# Mutating a minibinder against a hemerythrin domain

The binder covers a largely helical surface of a hemerythrin domain-containing protein from Bryobacterales, where small and nonpolar residues lie among charged ones. It is a 63-residue minibinder that meets this surface with two helices.

Target sequence: MAAVQKETGAGLIELLLGEHGCILALLRSMEQRLSSMGLAELKGCGAALEAVLQAHAVEEDQLLFASLDHAPPALEKALEAMCGEHEEMRRLLEELHTVRQSGRARSLLRRLMDLVREHFAVEERLLFGLVRERISEDRLRELGRHYARRRGVEAG

Starting binder: NKVKITFEELEKELEKAFDEIFDELFEDGNPEEIEKIIEKKMVEYVIKYIAVLKKKKKKKKKR

In silico complex, binder last:
Amino acid sequence: MAAVQKETGAGLIELLLGEHGCILALLRSMEQRLSSMGLAELKGCGAALEAVLQAHAVEEDQLLFASLDHAPPALEKALEAMCGEHEEMRRLLEELHTVRQSGRARSLLRRLMDLVREHFAVEERLLFGLVRERISEDRLRELGRHYARRRGVEAG
Amino acid sequence: NKVKITFEELEKELEKAFDEIFDELFEDGNPEEIEKIIEKKMVEYVIKYIAVLKKKKKKKKKR
């Protein structure tokens, strides 16, 4: 696995937008075949989403949102809502793991996919802009270097 | 040989890769294998995305 470079020059928000793009492409592929999937395929999609969403949410929570200590109350409420949506995604994934009927599995996966799209849209259209108002570009690049170490450092 | 792909082309390439994975693996494939392949594709995508960003930022630093 190739490591992400220690000094990418990209800020954390750009890196998270890259992850959004990847996850959205995955959702488009799943959407095209959602109605024809059986239970095993639906659970496989759930597992694939879990792998990318959990890692993505951890980076947002631990690097980006945690760096906004002492945000104004309105921004704090927005951040708490975003973290709550990450928890709801985990809950839907947990339900999908235990479900035994393809109809319910399909419904859960569709709800998860809709939640992810809505979550990303709010982040892209509102939250990241508010974050840029409070965190300098240089600091976002520093957080991007932390991201690179967490995701991409192989040796060491 | 620098990266010449745009963000839109990179996203289309990724989506096509996912389509092919689902077409082949869900017809006869192993769901656990699909999970690993998709994780690998995400890491590959982010690395390429970073490379595109670095090239764009180098071109724009001349402001």

All structures and binding outcomes here are computed, not measured. Each mutant is made from the working design, the best so far, and compared with it. Mutations are always in the binder.

## Glu27 to Asp

Glu27 sits in a loop without lasting target contact. Is shortening it to Asp likely to hurt the interaction?

No, predicted binding stays about the same. Asp also makes no lasting contact, and the working design keeps Glu.

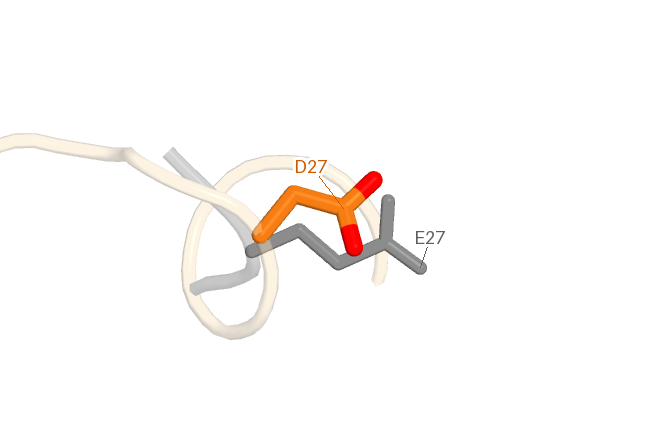
Glu27 to Asp, with the old binder overlaid on the new pose, the old side chain gray and the new orange; target residues, blue elsewhere, are too distant to draw. Throughout, dashed lines are the polar contacts of just the one model drawn; only those that persist from model to model count as bonds in the text.

## Asp23 to Glu

Asp23, in helix 1, forms a salt bridge with target Arg33. Would you agree that Glu makes a better binder?

The prediction disagrees: they are about equal, and Asp stays. The mutant's pose is uncertain, though keeping the negative charge may explain the tolerance.

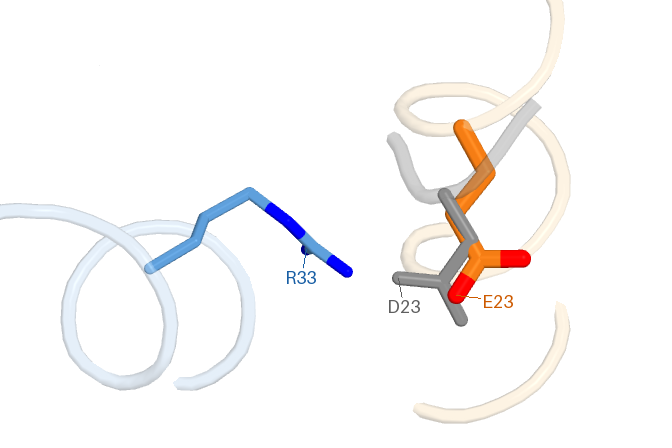
Asp23 to Glu, with target Arg33.

## Tyr45 to Val

Tyr45, in helix 2, rests against target Gly18 and Cys22. What does Val here do to affinity?

It reduces predicted affinity. No reliable pose emerges, but Val is probably too short to cover the surface that a glycine leaves open.

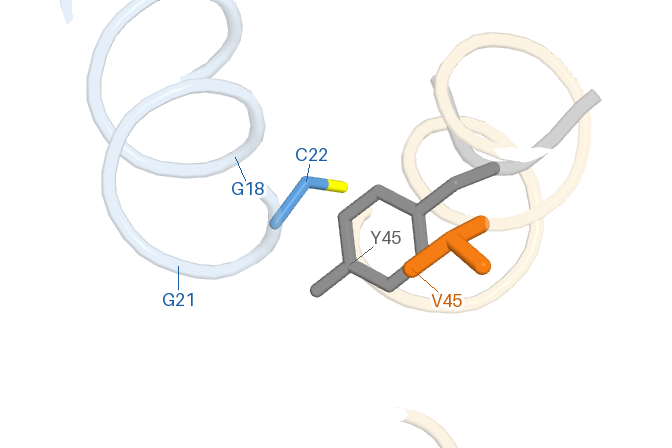
Tyr45 to Val, with target Gly18, Gly21 and Cys22.

## Ile47 to Phe

Ile47, in helix 2, only grazes target Val4. Should Phe be considered a gain-of-binding mutation?

Yes, modelled binding improves, and Phe47 joins the working design. The ring brushes target Tyr147 and Ala148. Its longer reach may help, though such light contacts explain little.

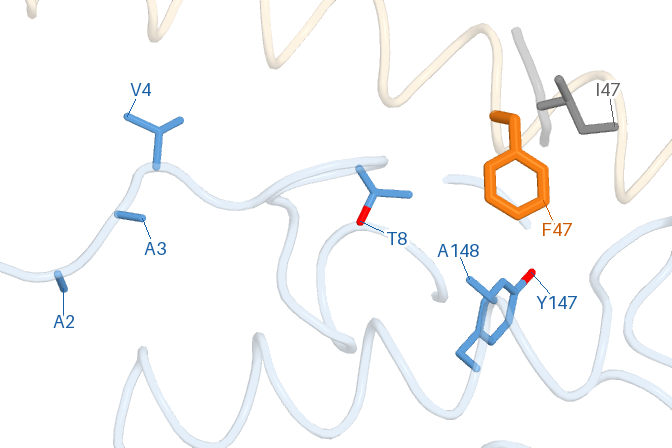
Ile47 to Phe, with target residues including Val4, Tyr147 and Ala148.

## Phe22 to Thr, Val43 to Gln and Tyr49 to His

Phe22, in helix 1, nestles among target Leu26, Ser29, Met30, Arg33 and Cys45. In helix 2, Val43 meets target Arg151 and Tyr49 meets target Gly18. Are Thr, Gln and His, respectively, likely to hurt?

Yes, predicted binding is far worse, with no dependable pose. Lost nonpolar packing is a plausible cause, but no single mutation can be blamed.

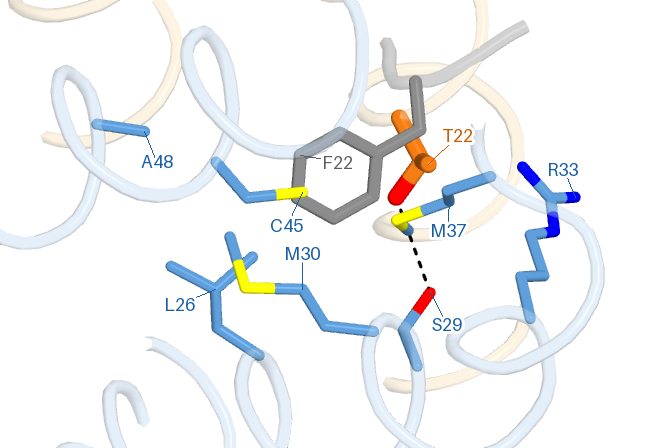
Phe22 to Thr, with target residues including Leu26, Met30 and Cys45.

## Glu11 to Phe

Glu11, in helix 1, forms a salt bridge with target Arg28. Do you agree or disagree that Phe makes a better binder?

Disagree: it is predicted to bind worse. The ring lies against target Leu24, Ala25 and Arg28, which apparently does not repay the lost charge pair.

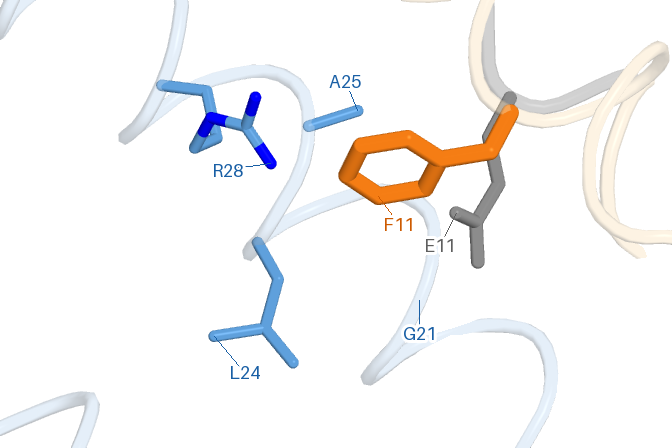
Glu11 to Phe, with target Gly21, Leu24, Ala25 and Arg28.

## Ile5 to Met

Ile5 is a loop residue with no persistent target contact. How does Met affect affinity?

Computed affinity falls. Met has no persistent contact either, so the contacts leave this result unexplained.

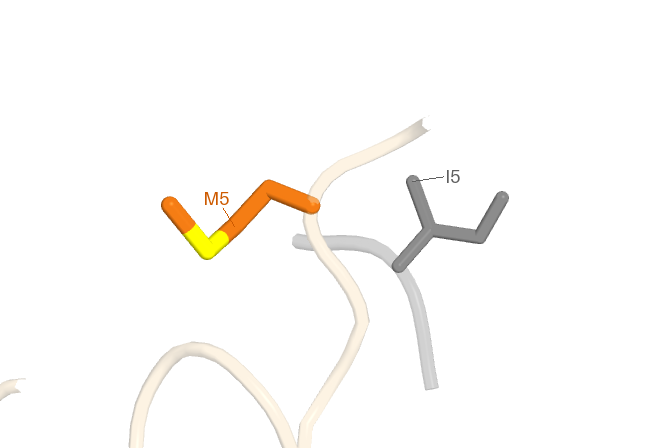
Ile5 to Met, with no target residue near enough to draw.

## Leu53 to Val

Leu53, in helix 2, leans on target Glu14. Does Val count as a gain in binding?

No, it is a predicted loss, despite a new salt bridge between binder Glu39 and target Arg151. Val hardly reaches Glu14, and its shorter, less helix-friendly side chain may be responsible.

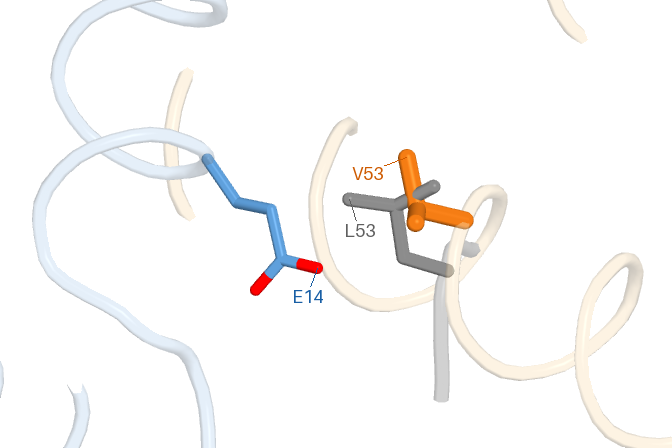
Leu53 to Val, with target Glu14.

## Met42 to Ile

Met42, in helix 2, fits against target Glu19, Cys22, Ile23 and Val52. Is Ile likely to weaken the interaction?

Yes, the modelled interaction weakens. Ile keeps only target Cys22 and Val52, and binder Phe18 loses its contact with Cys22. A long, flexible chain seems to fit better than a branched one.

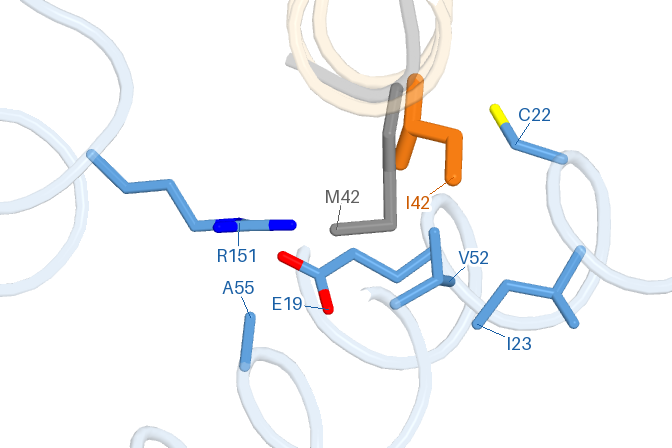
Met42 to Ile, with target residues including Glu19, Cys22, Ile23 and Val52.

## Glu15 to Ala

Glu15, in helix 1, touches target Ala25 and forms a salt bridge with target Arg28. Suppose someone claims Ala binds better: do you agree?

The prediction is for worse binding. Ala merely skims target Ser29. Binder Glu11 gains packing with target Arg28 and binder Glu39 pairs with target Arg151, but these apparently cannot replace the lost bridge.

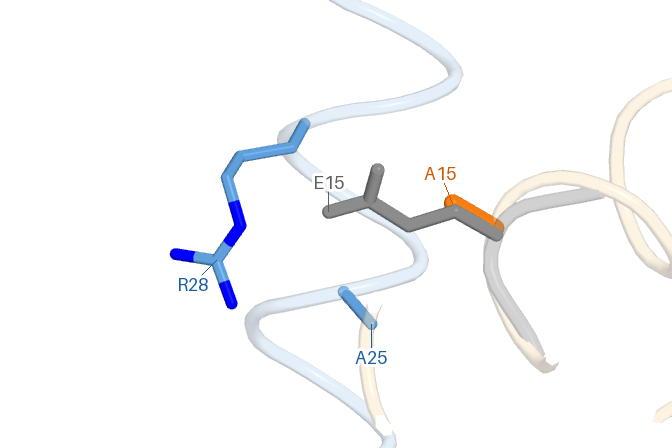
Glu15 to Ala, with target Ala25 and Arg28.

## Phe26 to Ala

Phe26, in helix 1, lies against target Glu41. What happens to affinity with Ala?

Predicted affinity drops. Ala scarcely reaches Glu41, suggesting that the ring supplies useful coverage here.

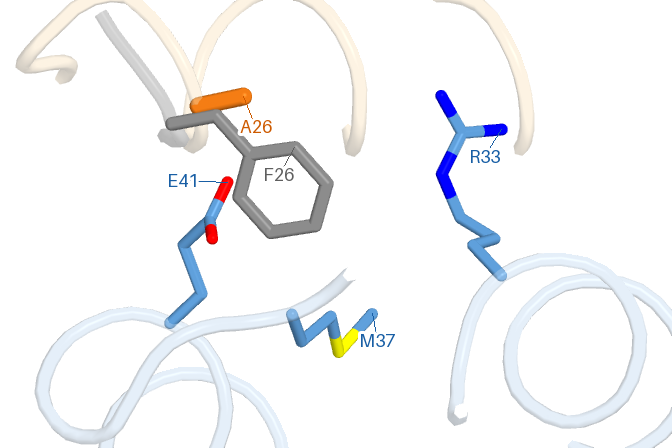
Phe26 to Ala, with target Arg33, Met37 and Glu41.

## Leu14 to Ser, Phe18 to Ala and Phe22 to Gln

Along helix 1, Leu14 and Phe18 cover target Cys22 and Ala25. Phe18 also meets target Leu26, while Phe22 fills the site around target Met30. Is changing them to Ser, Ala and Gln a gain?

No, computed binding falls sharply, and the pose is unresolved. Stripping this hydrophobic face probably explains the loss, though the three effects cannot be separated.

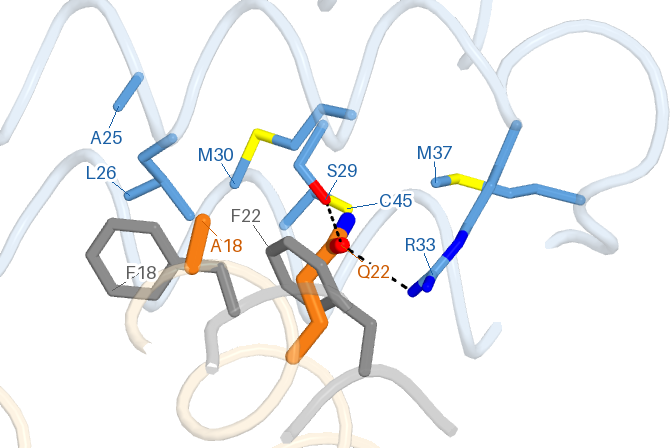
Phe22 to Gln and Phe18 to Ala, with target residues including Ala25, Leu26 and Met30.

## Leu25 to Phe, Glu35 to Ile and Glu39 to Gln

Leu25, in helix 1, touches target Gly44, while Glu35 and Glu39, in helix 2, touch target Ala51. Are Phe, Ile and Gln, respectively, likely to hurt?

No, together they are predicted to help, and all three enter the working design. Ile35 settles against target Ala47 and Ala48, Gln39 brushes target Ala51 and Val52, and Phe25 has no stable contact. Less charge beside this nonpolar patch may help, but no mutation is tested alone.

Elsewhere, binder Glu15 trades its contact with target Ala25 for a hydrogen bond to target Gln32, and binder Glu11 loses its bridge to target Arg28.

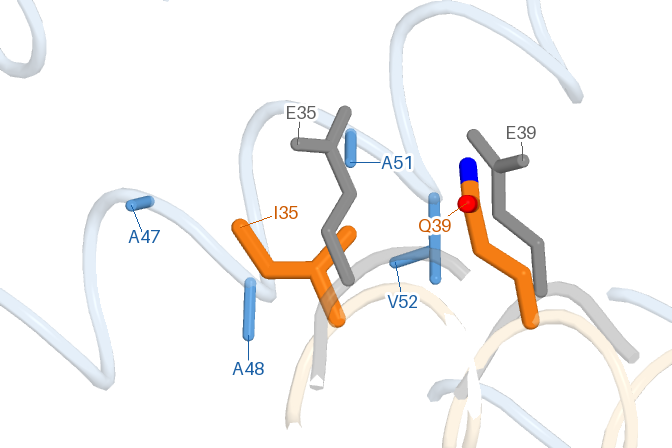
Glu35 to Ile and Glu39 to Gln, with target Ala47, Ala48, Ala51 and Val52.

## Phe22 to Tyr

Phe22 contacts target Leu26, Ser29, Met30, Arg33 and Cys45. Would you agree that Tyr makes a better binder?

The prediction says it is far worse. Tyr contacts only target Arg33 and Met37, suggesting that the site cannot accommodate its hydroxyl. Binder Glu11 regains its salt bridge and binder Asp19 gains packing with target Arg33, but binder Glu15 loses its hydrogen bond.

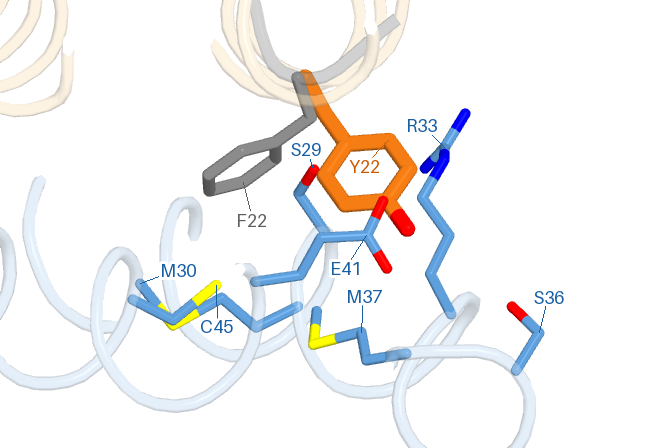
Phe22 to Tyr, with target residues including Met30, Arg33 and Met37.

## Glu11 to Phe in the current working design

Glu11 now only grazes target Arg28. What does Phe do to affinity in this setting?

It greatly raises predicted affinity and joins the working design. The ring covers target Gly21 and Cys22, although binder Phe18 loses contact with Cys22, and binder Tyr45 with target Gly18 and Gly21. The earlier outcome may be reversed because there is no salt bridge left to sacrifice and the ring finds a different seat.

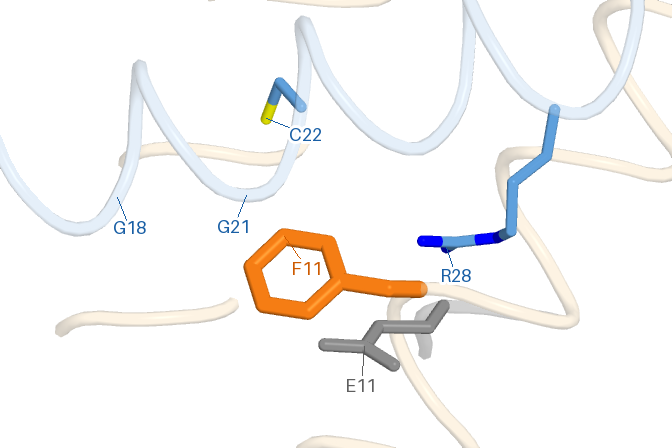
Glu11 to Phe, with target Gly18, Gly21, Cys22 and Arg28.

## Glu15 to Ala in the current working design

Glu15 now pairs with target Arg28 and hydrogen-bonds to target Gln32. Should Ala be considered a gain?

No, modelled binding is far worse. Ala only brushes target Ala25 and Ser29. Binder Val46 gains contact with target Leu15, while binder Phe26 loses target Cys45. Removing both polar links probably drives the loss.

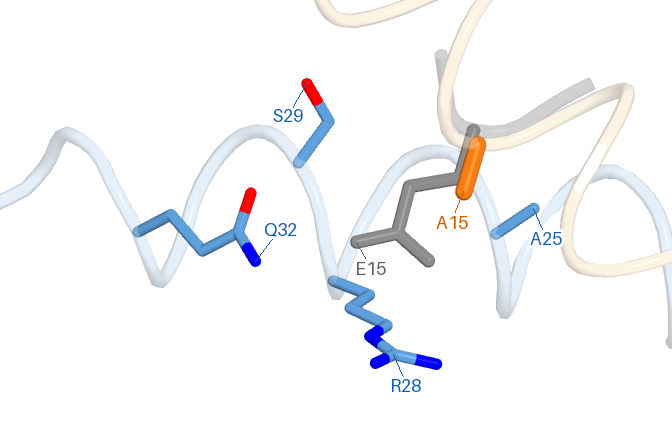
Glu15 to Ala, with target Ala25, Arg28, Ser29 and Gln32.

## Glu15 to Ala, Phe26 to Ala and Lys62 to Ala

Glu15 holds target Arg28 and Gln32, Phe26 covers target Glu41 and Cys45, and Lys62, in helix 2, has no lasting contact. Is Ala at all three likely to hurt?

Yes, predicted binding is far weaker. Ala15 and Ala26 make only glancing contacts, Ala62 has no lasting one, and binder Phe11 shifts from target Gly21 and Cys22 to Leu24, Ala25 and Arg28. Losing Glu15 alone causes a large drop, so the others' share is unclear.

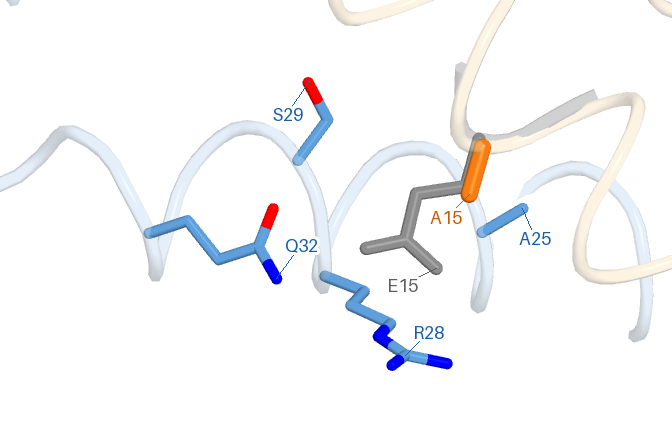
Glu15 to Ala in the triple mutant, with target Ala25, Arg28, Ser29 and Gln32.

## What the target wants

The best design carries Ile47 to Phe, Leu25 to Phe, Glu35 to Ile, Glu39 to Gln and Glu11 to Phe. It is predicted to bind far better than the start, with a confidently modelled interface.

Final binder: NKVKITFEELFKELEKAFDEIFDEFFEDGNPEEIIKIIQKKMVEYVFKYIAVLKKKKKKKKKR

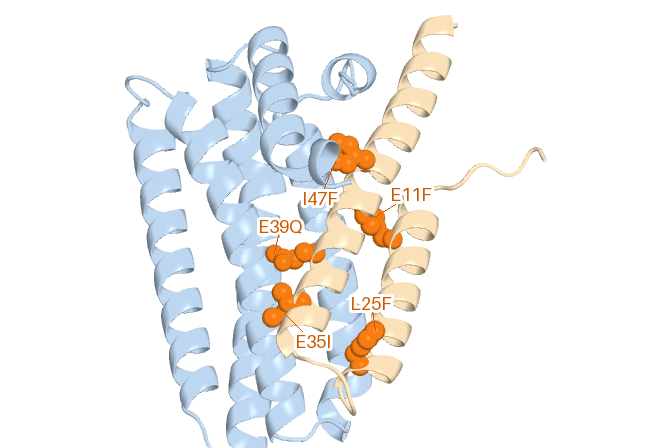
The final complex, with the target pale blue, the binder pale orange and the changed side chains as orange spheres.

The predictions favor a hydrophobic face on binder helix 1, with Leu14, Phe18, Phe22 and Phe26 covering the target from Cys22 across to Cys45. Phe11 extends that face when it can lie over target Gly21 and Cys22. Acidic residues belong alongside: Glu15 for target Arg28 and Gln32, and Asp19 and Asp23 for target Arg33, with Glu tolerated at binder position 23.

On helix 2, they favor flexible Met42, aromatic Tyr45 and Phe47, and the reach of Leu53. Uncharged residues at binder positions 35 and 39 appear to suit the target's alanine patch, though they are tested only together with Phe25.

The predictions argue against shrinking the packing residues, branching at binder position 42, adding a hydroxyl to Phe22 or giving up an intact salt bridge to target Arg28 by mutating its partner. A mutation disfavored in one setting can still deserve another look once its contacts change.